# Fitting a minibinder to a DUF2187 protein

The surface at the centre of this story is a patch of beta strands bordered by loops. It offers valine, leucine, isoleucine and tyrosine for a partner to rest against, with lysines, an arginine and several acidic residues nearby. It belongs to our target, a DUF2187 domain-containing protein from Bacillota, and a helical minibinder of 70 residues is modelled over it. All the complexes here are computed, so every binding outcome is a prediction rather than a measurement.

Target sequence, possibly one domain of the full protein: MEKEKLHIGDQVTCSVKEDMDAPFEGVVEKVYENSALLSITQYASADRTHAMELNHKIVVSLARMKMAKKQAHQAKEA

Starting binder: QSALRRARAAIERFERRRPELYGFYAALSPGKREKVVEMLAEALRRESSMSFVGQLDAFLTNVEEYYRMD

In silico complex, binder last:
């Protein structure tokens, strides 16, 4: 993911095996040089405890995320 | 002093768990790395129960500031 393509409020899918067992989704809260702080919005049920321990926030390298390509989930997250 | 020890321990944890993110800190000059440690320690002093994600956020915020000035 290129830093210039990422903005606060964007929805992303990412994988961080150090903290979450499965890929998960989040909304960008803050952008750094090579990473972003996300608010975790969707995750596998097996990761529920992990998400709670993180207070539903995680810093993820830009290399480990992709823009969420959901079919315009009724655009209510915009 | 104890906040400084907690800051250094936190940075060691960041190196283990997030080596890609630690790399930007490691690329700073020694003086700038010490400034990052001092600023993280101040954040930890203000909030001694700061979560791991909060510590990493404060850390990266400070790294970005000094990296861009380099």
């Amino acid at each position: 993911m290129e830093k210039e393509k990422l903005h606060i409020g964007d929805q992303v899918t990412c994988s961080v095996k150090e903290d979450m067992d499965a890929p998960f989704e989040g909304v960008v809260e803050k952008v750094y040089e090579n990473s972003a702080l996300l608010s975790i919005t969707q995750y596998a049920s097996a990761d529920r405890t992990h998400a709670m321990e993180l207070n539903h926030k995680i810093v993820v390298s830009l290399a480990r995320m992709k823009m969420a390509k959901k079919q315009a989930h009724q655009a209510k997250e915009a | 002093q104890s906040a400084l020890r907690r800051a250094r321990a936190a940075i060691e944890r960041f190196e283990r768990r997030r080596p890609e993110l630690y790399g930007f800190y490691a690329a700073l000059s020694p003086g700038k790395r010490e400034k990052v440690v001092e600023m993280l320690a101040e954040a930890l002093r203000r909030e001694s129960s700061m979560s791991f994600v909060g510590q990493l956020d404060a850390f990266l915020t400070n790294v970005e500031e000094y990296y861009r000035m380099d």

At the start, the binder's fourth helix does much of the touching. V53 lies against target K57 and I58, L56 against target V59, and L60 and E64 against target Y32. D57 forms a salt bridge with target K30 and a hydrogen bond with target Y32, while T61 hydrogen-bonds to that same lysine. From helix 2, L21 meets target V59 and F24 meets target N34. R17 in helix 1 and R18 in the following loop both pair with target D19.

Each design mutates the template, meaning the best binder so far. Residues belong to the binder unless marked as the target's.

## Design 1

Do L to F at position 21, L to G at 60 and E to D at 64 disrupt association with the target?

Prediction: Yes, severely.

In the template, L21 covers target V59, while L60 and E64 lean on target Y32. The variant has no reliable pose. Glycine may leave a hole and loosen helix 4, but the three effects cannot be separated.

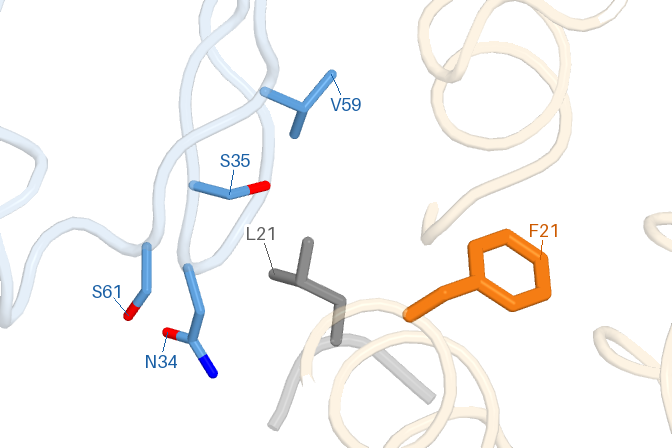
L to F at position 21, overlaid on the template's pose, with the old side chain gray, the new one orange and target N34, S35, V59 and S61 blue. The close-ups each come from a single predicted structure, whose polar contacts are dashed; only those that persist from model to model count as bonds in the text.

## Design 2

With E to M at position 20, L to H at 56 and D to E at 57, is binding stronger or weaker?

Prediction: Much weaker.

E20 in helix 2 only grazes target S61 and R64, but L56 and D57 engage target V59, K30 and Y32. No convincing complex emerges. Polar histidine may be a poor partner for valine, and a longer acid may misalign the salt bridge.

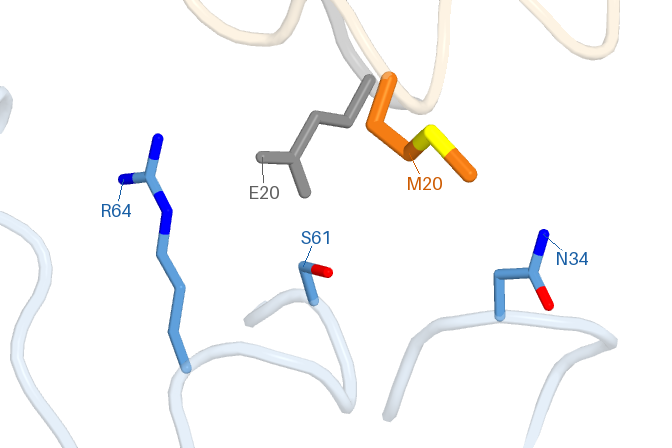
E to M at position 20, overlaid on the template's pose near target N34, S61 and R64.

## Design 3

For binding, is L to W at position 60 an improvement or a regression?

Prediction: A large regression.

Leucine sits against target Y32, whereas the tryptophan variant cannot be placed with confidence. Its rigid double ring is probably too bulky for the space.

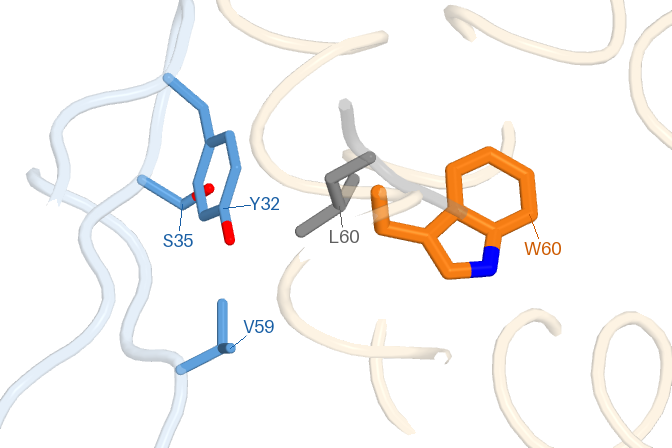
L to W at position 60, overlaid on the template's pose near target Y32, S35 and V59.

## Design 4

Would F to L at position 24 with D to E at 57 count as affinity maturation?

Prediction: No, modelled affinity erodes sharply.

The mutations remove the ring resting on target N34 and lengthen the acid that holds target K30 and Y32. Both look conservative, yet together they leave the binding mode uncertain. Either could be responsible.

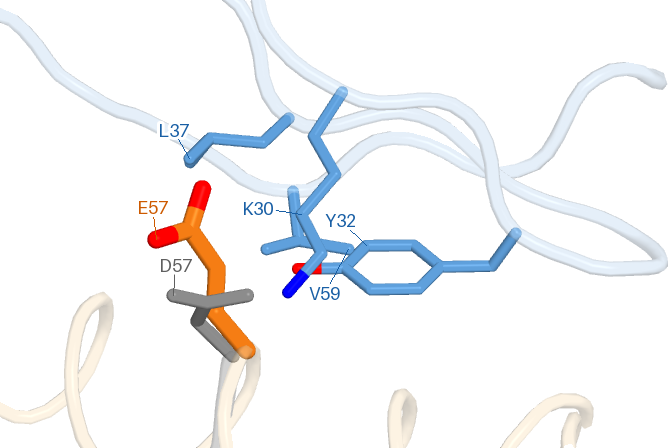
D to E at position 57, overlaid on the template's pose near target K30, Y32 and L37.

## Design 5

What verdict describes the binding consequence of L to D at position 60?

Prediction: Decline.

A short, charged side chain replaces the leucine against target Y32, and no dependable pose results. Burying a carboxylate means stripping away its water, a likely cost here.

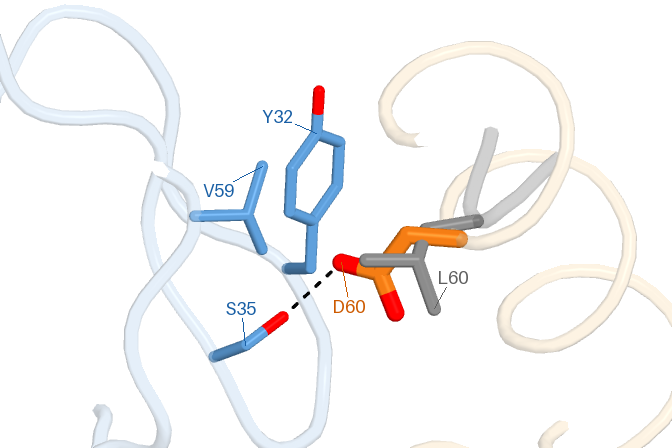
L to D at position 60, with target Y32, S35 and V59.

## Design 6

Do R to M at position 18, L to R at 21 and T to S at 61 disrupt association?

Prediction: Yes, badly.

The original residues contact target D19, V59 and K30 respectively, and the new arrangement is unresolved. Serine keeps a hydroxyl, but methionine cannot form a salt bridge and arginine brings charge to a nonpolar contact, so several costs may add up.

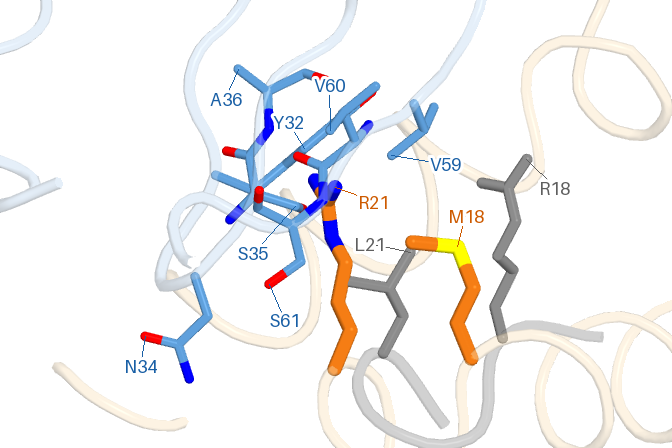
R to M at position 18 and L to R at 21, overlaid on the template's pose near target N34, V59 and S61.

## Design 7

Which word fits binding after F to Y at position 24 and V to E at 53: stronger or weaker?

Prediction: Weaker, by a wide margin.

F24 normally touches target N34, and V53 nestles against target K57 and I58. Glutamate might seem a natural partner for that lysine, but no trustworthy pose supports the idea. Lost nonpolar packing or the added hydroxyl could be to blame.

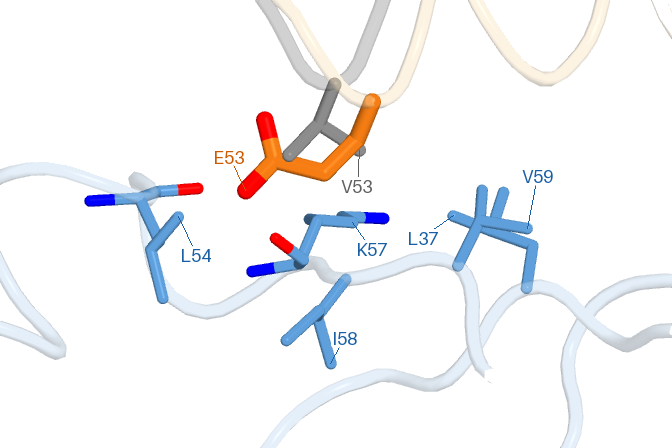
V to E at position 53, with target L37, K57 and I58.

## Design 8

Do R to A at position 18, E to R at 20 and E to I at 64 bring an improvement or a regression in binding?

Prediction: A steep regression.

Alanine gives up the salt bridge to target D19, position 20 turns positive near target R64, and a branched side chain replaces the acid on target Y32. Poorer charge matching is plausible, though the complex is too uncertain to tell.

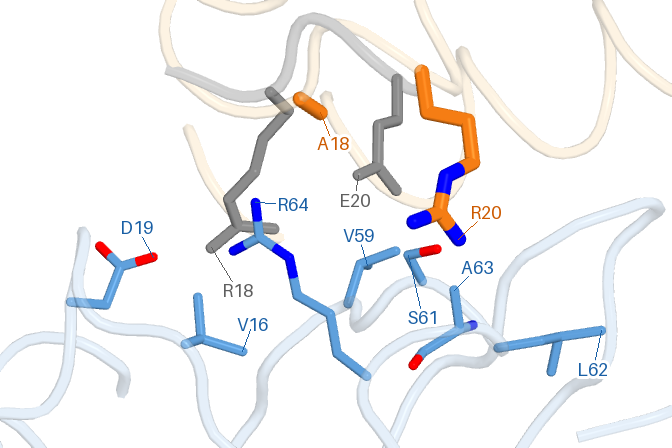
R to A at position 18 and E to R at 20, overlaid on the template's pose near target D19, S61 and R64.

## Design 9

Are R to Y at position 17 and L to V at 60 an affinity-maturing pair?

Prediction: No, expected affinity falls a long way.

The variant finds no clear seat on the target. Tyrosine lacks the charge that pairs with target D19, and the shorter valine may struggle to reach target Y32.

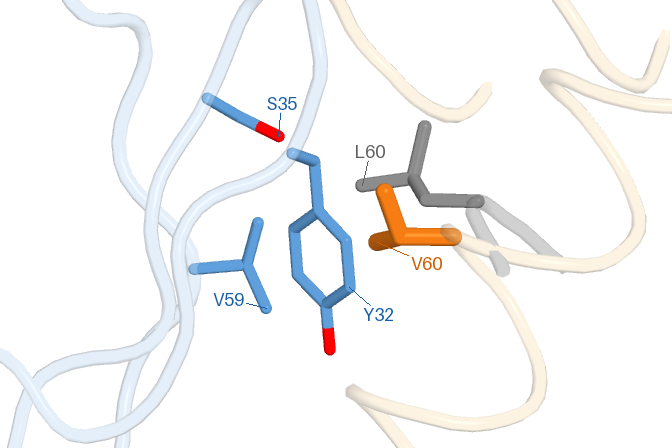
L to V at position 60, with target Y32, S35 and V59.

## Design 10

What follows for binding from F to S at position 24, D to Y at 57 and L to W at 60?

Prediction: Decline.

The ring on target N34 and the charge facing target K30 both go, and two large aromatics may crowd target Y32. With no credible pose, contacts cannot explain why the drop is smaller than for W60 alone.

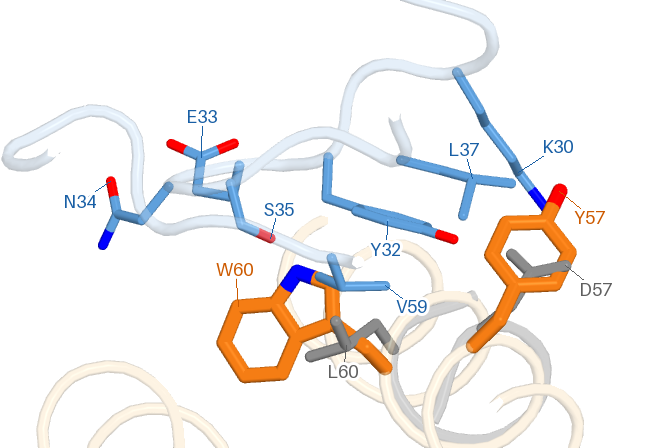
D to Y at position 57 and L to W at 60, overlaid on the template's pose near target K30, Y32 and V59.

## Design 11

Does E to D at position 64 disrupt association?

Prediction: No, association is promoted.

Glutamate rests on target Y32. Aspartate, one carbon shorter, keeps that contact, touches target E33 and hydrogen-bonds to its backbone. Elsewhere, E20 settles against target R64 and D57 against target Y32. The shorter acid seems to fit this target loop better, suggesting that design 1 suffers from its other mutations. This design becomes the template.

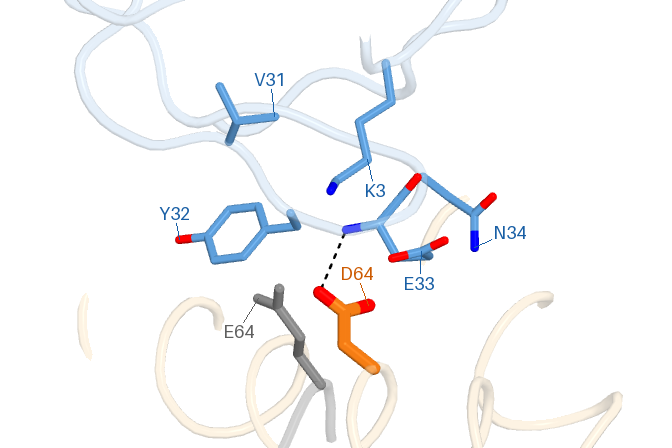
E to D at position 64, with target Y32, E33 and N34.

## Design 12

Is binding stronger or weaker with E to P at position 20, L to Q at 60 and R to Y at 68?

Prediction: Far weaker.

In the template, E20 forms a salt bridge with target R64, and R68 in helix 4 forms another with target E33. Both binder charges disappear, and the leucine on target Y32 turns polar. Proline may also distort helix 2, but there is no firm pose to inspect.

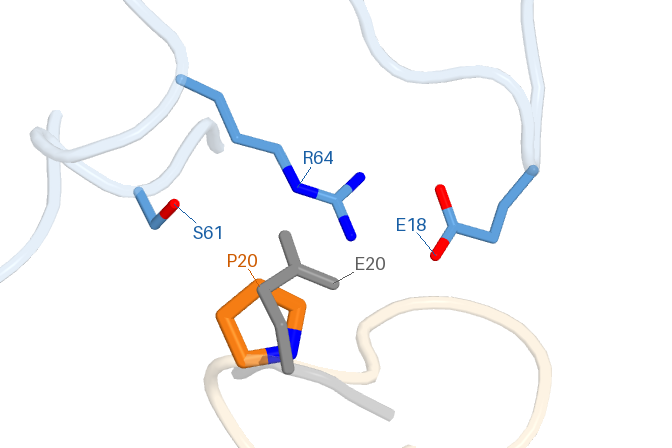
E to P at position 20, overlaid on the template's pose near target E18, S61 and R64.

## Design 13

Is L to Y at position 60 a binding improvement or a regression from the template?

Prediction: A major regression.

One might picture the new ring stacking on target Y32 where leucine sits, but no well-defined complex appears. As with tryptophan, an aromatic side chain seems to fit poorly.

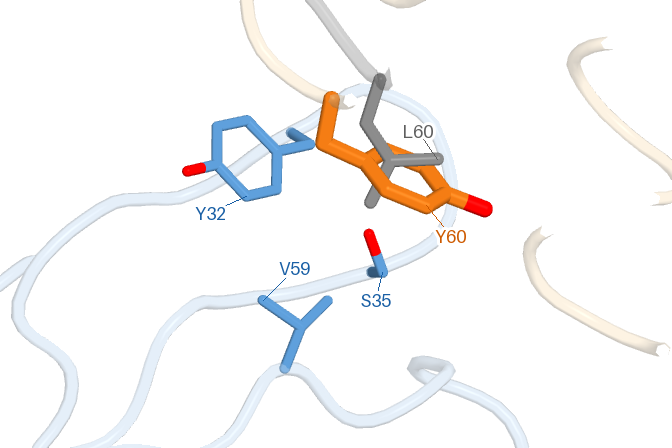
L to Y at position 60, with target Y32, S35 and V59.

## Design 14

Would E to V at position 20, Y to L at 67 and R to D at 68 mature affinity?

Prediction: No, computed affinity erodes greatly.

Y67 only brushes target E33 and N34, but the other mutations remove salt bridges to target R64 and E33. The new aspartate might also repel that glutamate, although the binder's placement is in doubt.

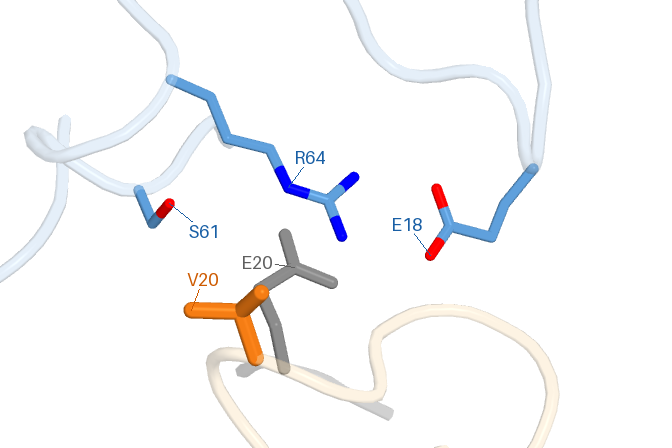
E to V at position 20, overlaid on the template's pose near target E18, S61 and R64.

## Design 15

Which verdict sums up the effect on binding of D to M at position 57?

Prediction: Decline.

Methionine finds a contact with target L37, but surrenders the salt bridge to target K30 and both the hydrogen bond and the packing with target Y32. The nonpolar gain apparently does not repay those losses.

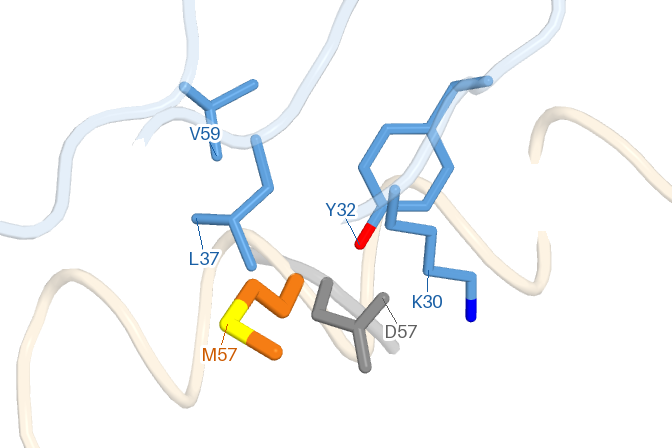
D to M at position 57, with target K30, Y32 and L37.

## Design 16

Does R to E at position 18 disrupt association?

Prediction: Yes, heavily.

Although close to the like-charged target R64, the template's arginine lies on target V16, pairs with target D19 and hydrogen-bonds to the backbone of target V59. Glutamate's side chain cannot donate that bond and may repel the aspartate, which could explain why no reliable pose remains.

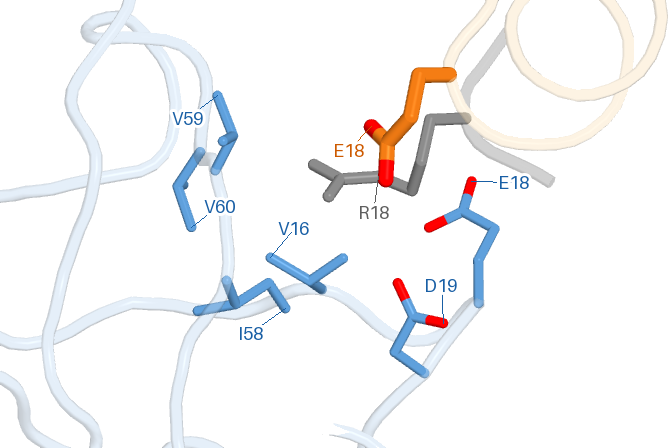
R to E at position 18, with target V16, D19 and V59.

## Design 17

Do L to M at position 60 and Y to A at 67 make binding stronger or weaker?

Prediction: Neither; about equal.

Flexible, nonpolar methionine keeps leucine's contact with target Y32, while alanine drops a faint touch on target E33 and N34. D57 stops packing against target Y32, and D64 comes near the like charge of target E33, with little apparent net effect. Neither mutation is carried forward from this design.

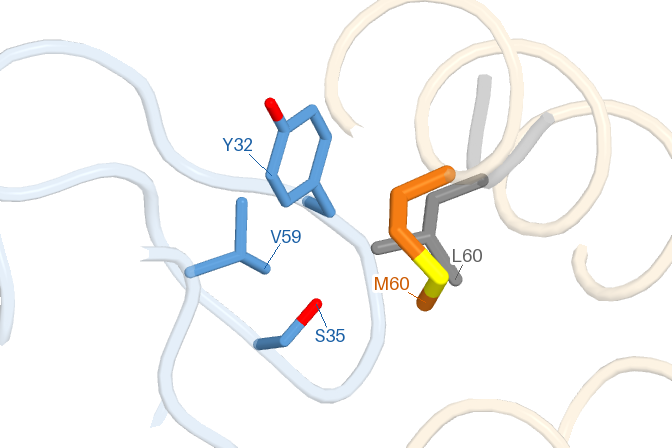
L to M at position 60, with target Y32, S35 and V59.

## Design 18

For binding, are N to A at position 62, Y to R at 67 and R to K at 68 an improvement or a regression?

Prediction: An improvement.

The contacts do not explain it. Position 62 has no lasting target contact either way, position 67 still skims target E33 and N34, and position 68 trades its salt bridge with target E33 for a glancing touch. Alanine may steady helix 4, but its effect is not isolated. All three mutations join D64 in the template.

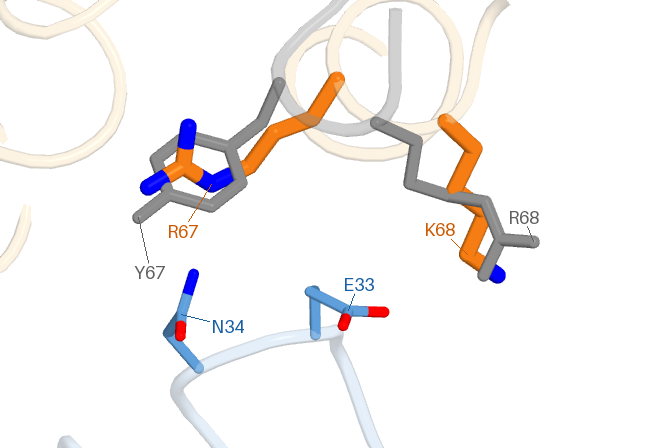
Y to R at position 67 and R to K at 68, with target E33 and N34.

## Design 19

Would Y to A at position 66 and R to A at 67 be considered affinity-maturing?

Prediction: Yes, modelled affinity rises substantially.

Position 66 has no stable target contact before or after, position 67 loses its light touch on target E33 and N34, and R17 loses its salt bridge to target D19. Again, contacts offer no explanation. The alanines may favor the helix or the binder's own packing, though neither can be credited alone. Both are kept.

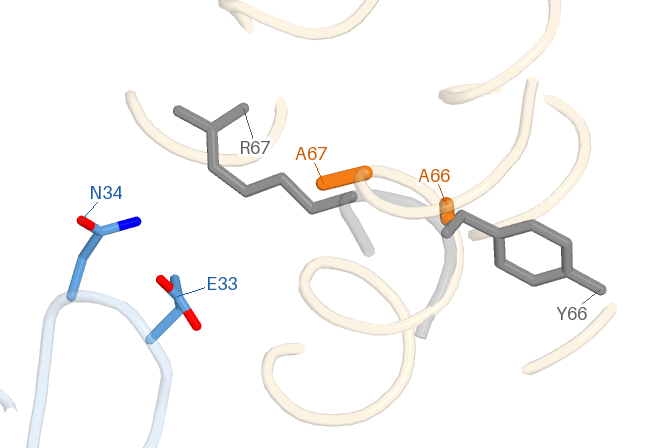
Y to A at position 66 and R to A at 67, with target E33 and N34.

## The top-ranked binder

Design 19 ranks highest, with predicted binding far better than the start. Its net mutations all lie in helix 4: N to A at position 62, E to D at 64, Y to A at both 66 and 67, and R to K at 68.

Its sequence: QSALRRARAAIERFERRRPELYGFYAALSPGKREKVVEMLAEALRRESSMSFVGQLDAFLTAVDEAAKMD

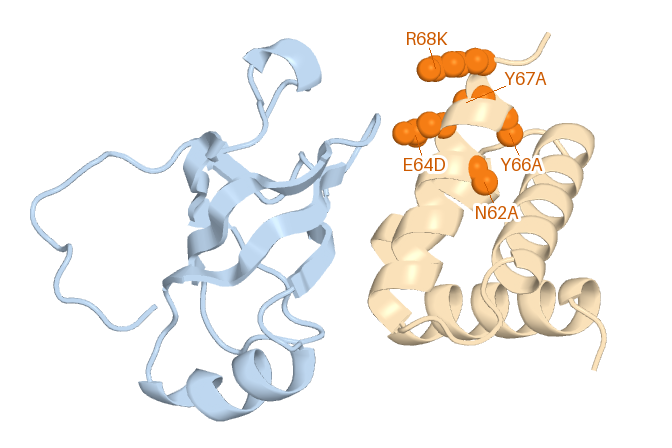
The whole final complex, with the target pale blue, the binder pale orange and side chains that differ from the start as orange spheres.

## What this target wants

The predictions favor a closely fitted nonpolar centre: L21 and L56 on target V59, V53 on target K57, F24 on target N34, and L60 on target Y32. The evidence is clearest at position 60, where leucine suits, methionine appears tolerated, and tryptophan, tyrosine and aspartate each lower predicted binding. The other four positions change only in combinations, so their preferences are less certain.

Around that centre, the models favor well-placed polar groups. R18 reaches target V16 and the backbone of target V59, D57 links target K30 and Y32, and D64 bonds to the backbone of target E33. Single mutations support all three choices. E20 pairing with target R64 and T61 bonding to target K30 complete the rim.

At the margin, the best-ranked combination has alanines at positions 62, 66 and 67, and it manages without salt bridges from positions 17 and 68. The predictions argue against aromatic bulk or an acid at position 60, a reversed charge at 18, and trading the aspartate at 57 for a nonpolar contact.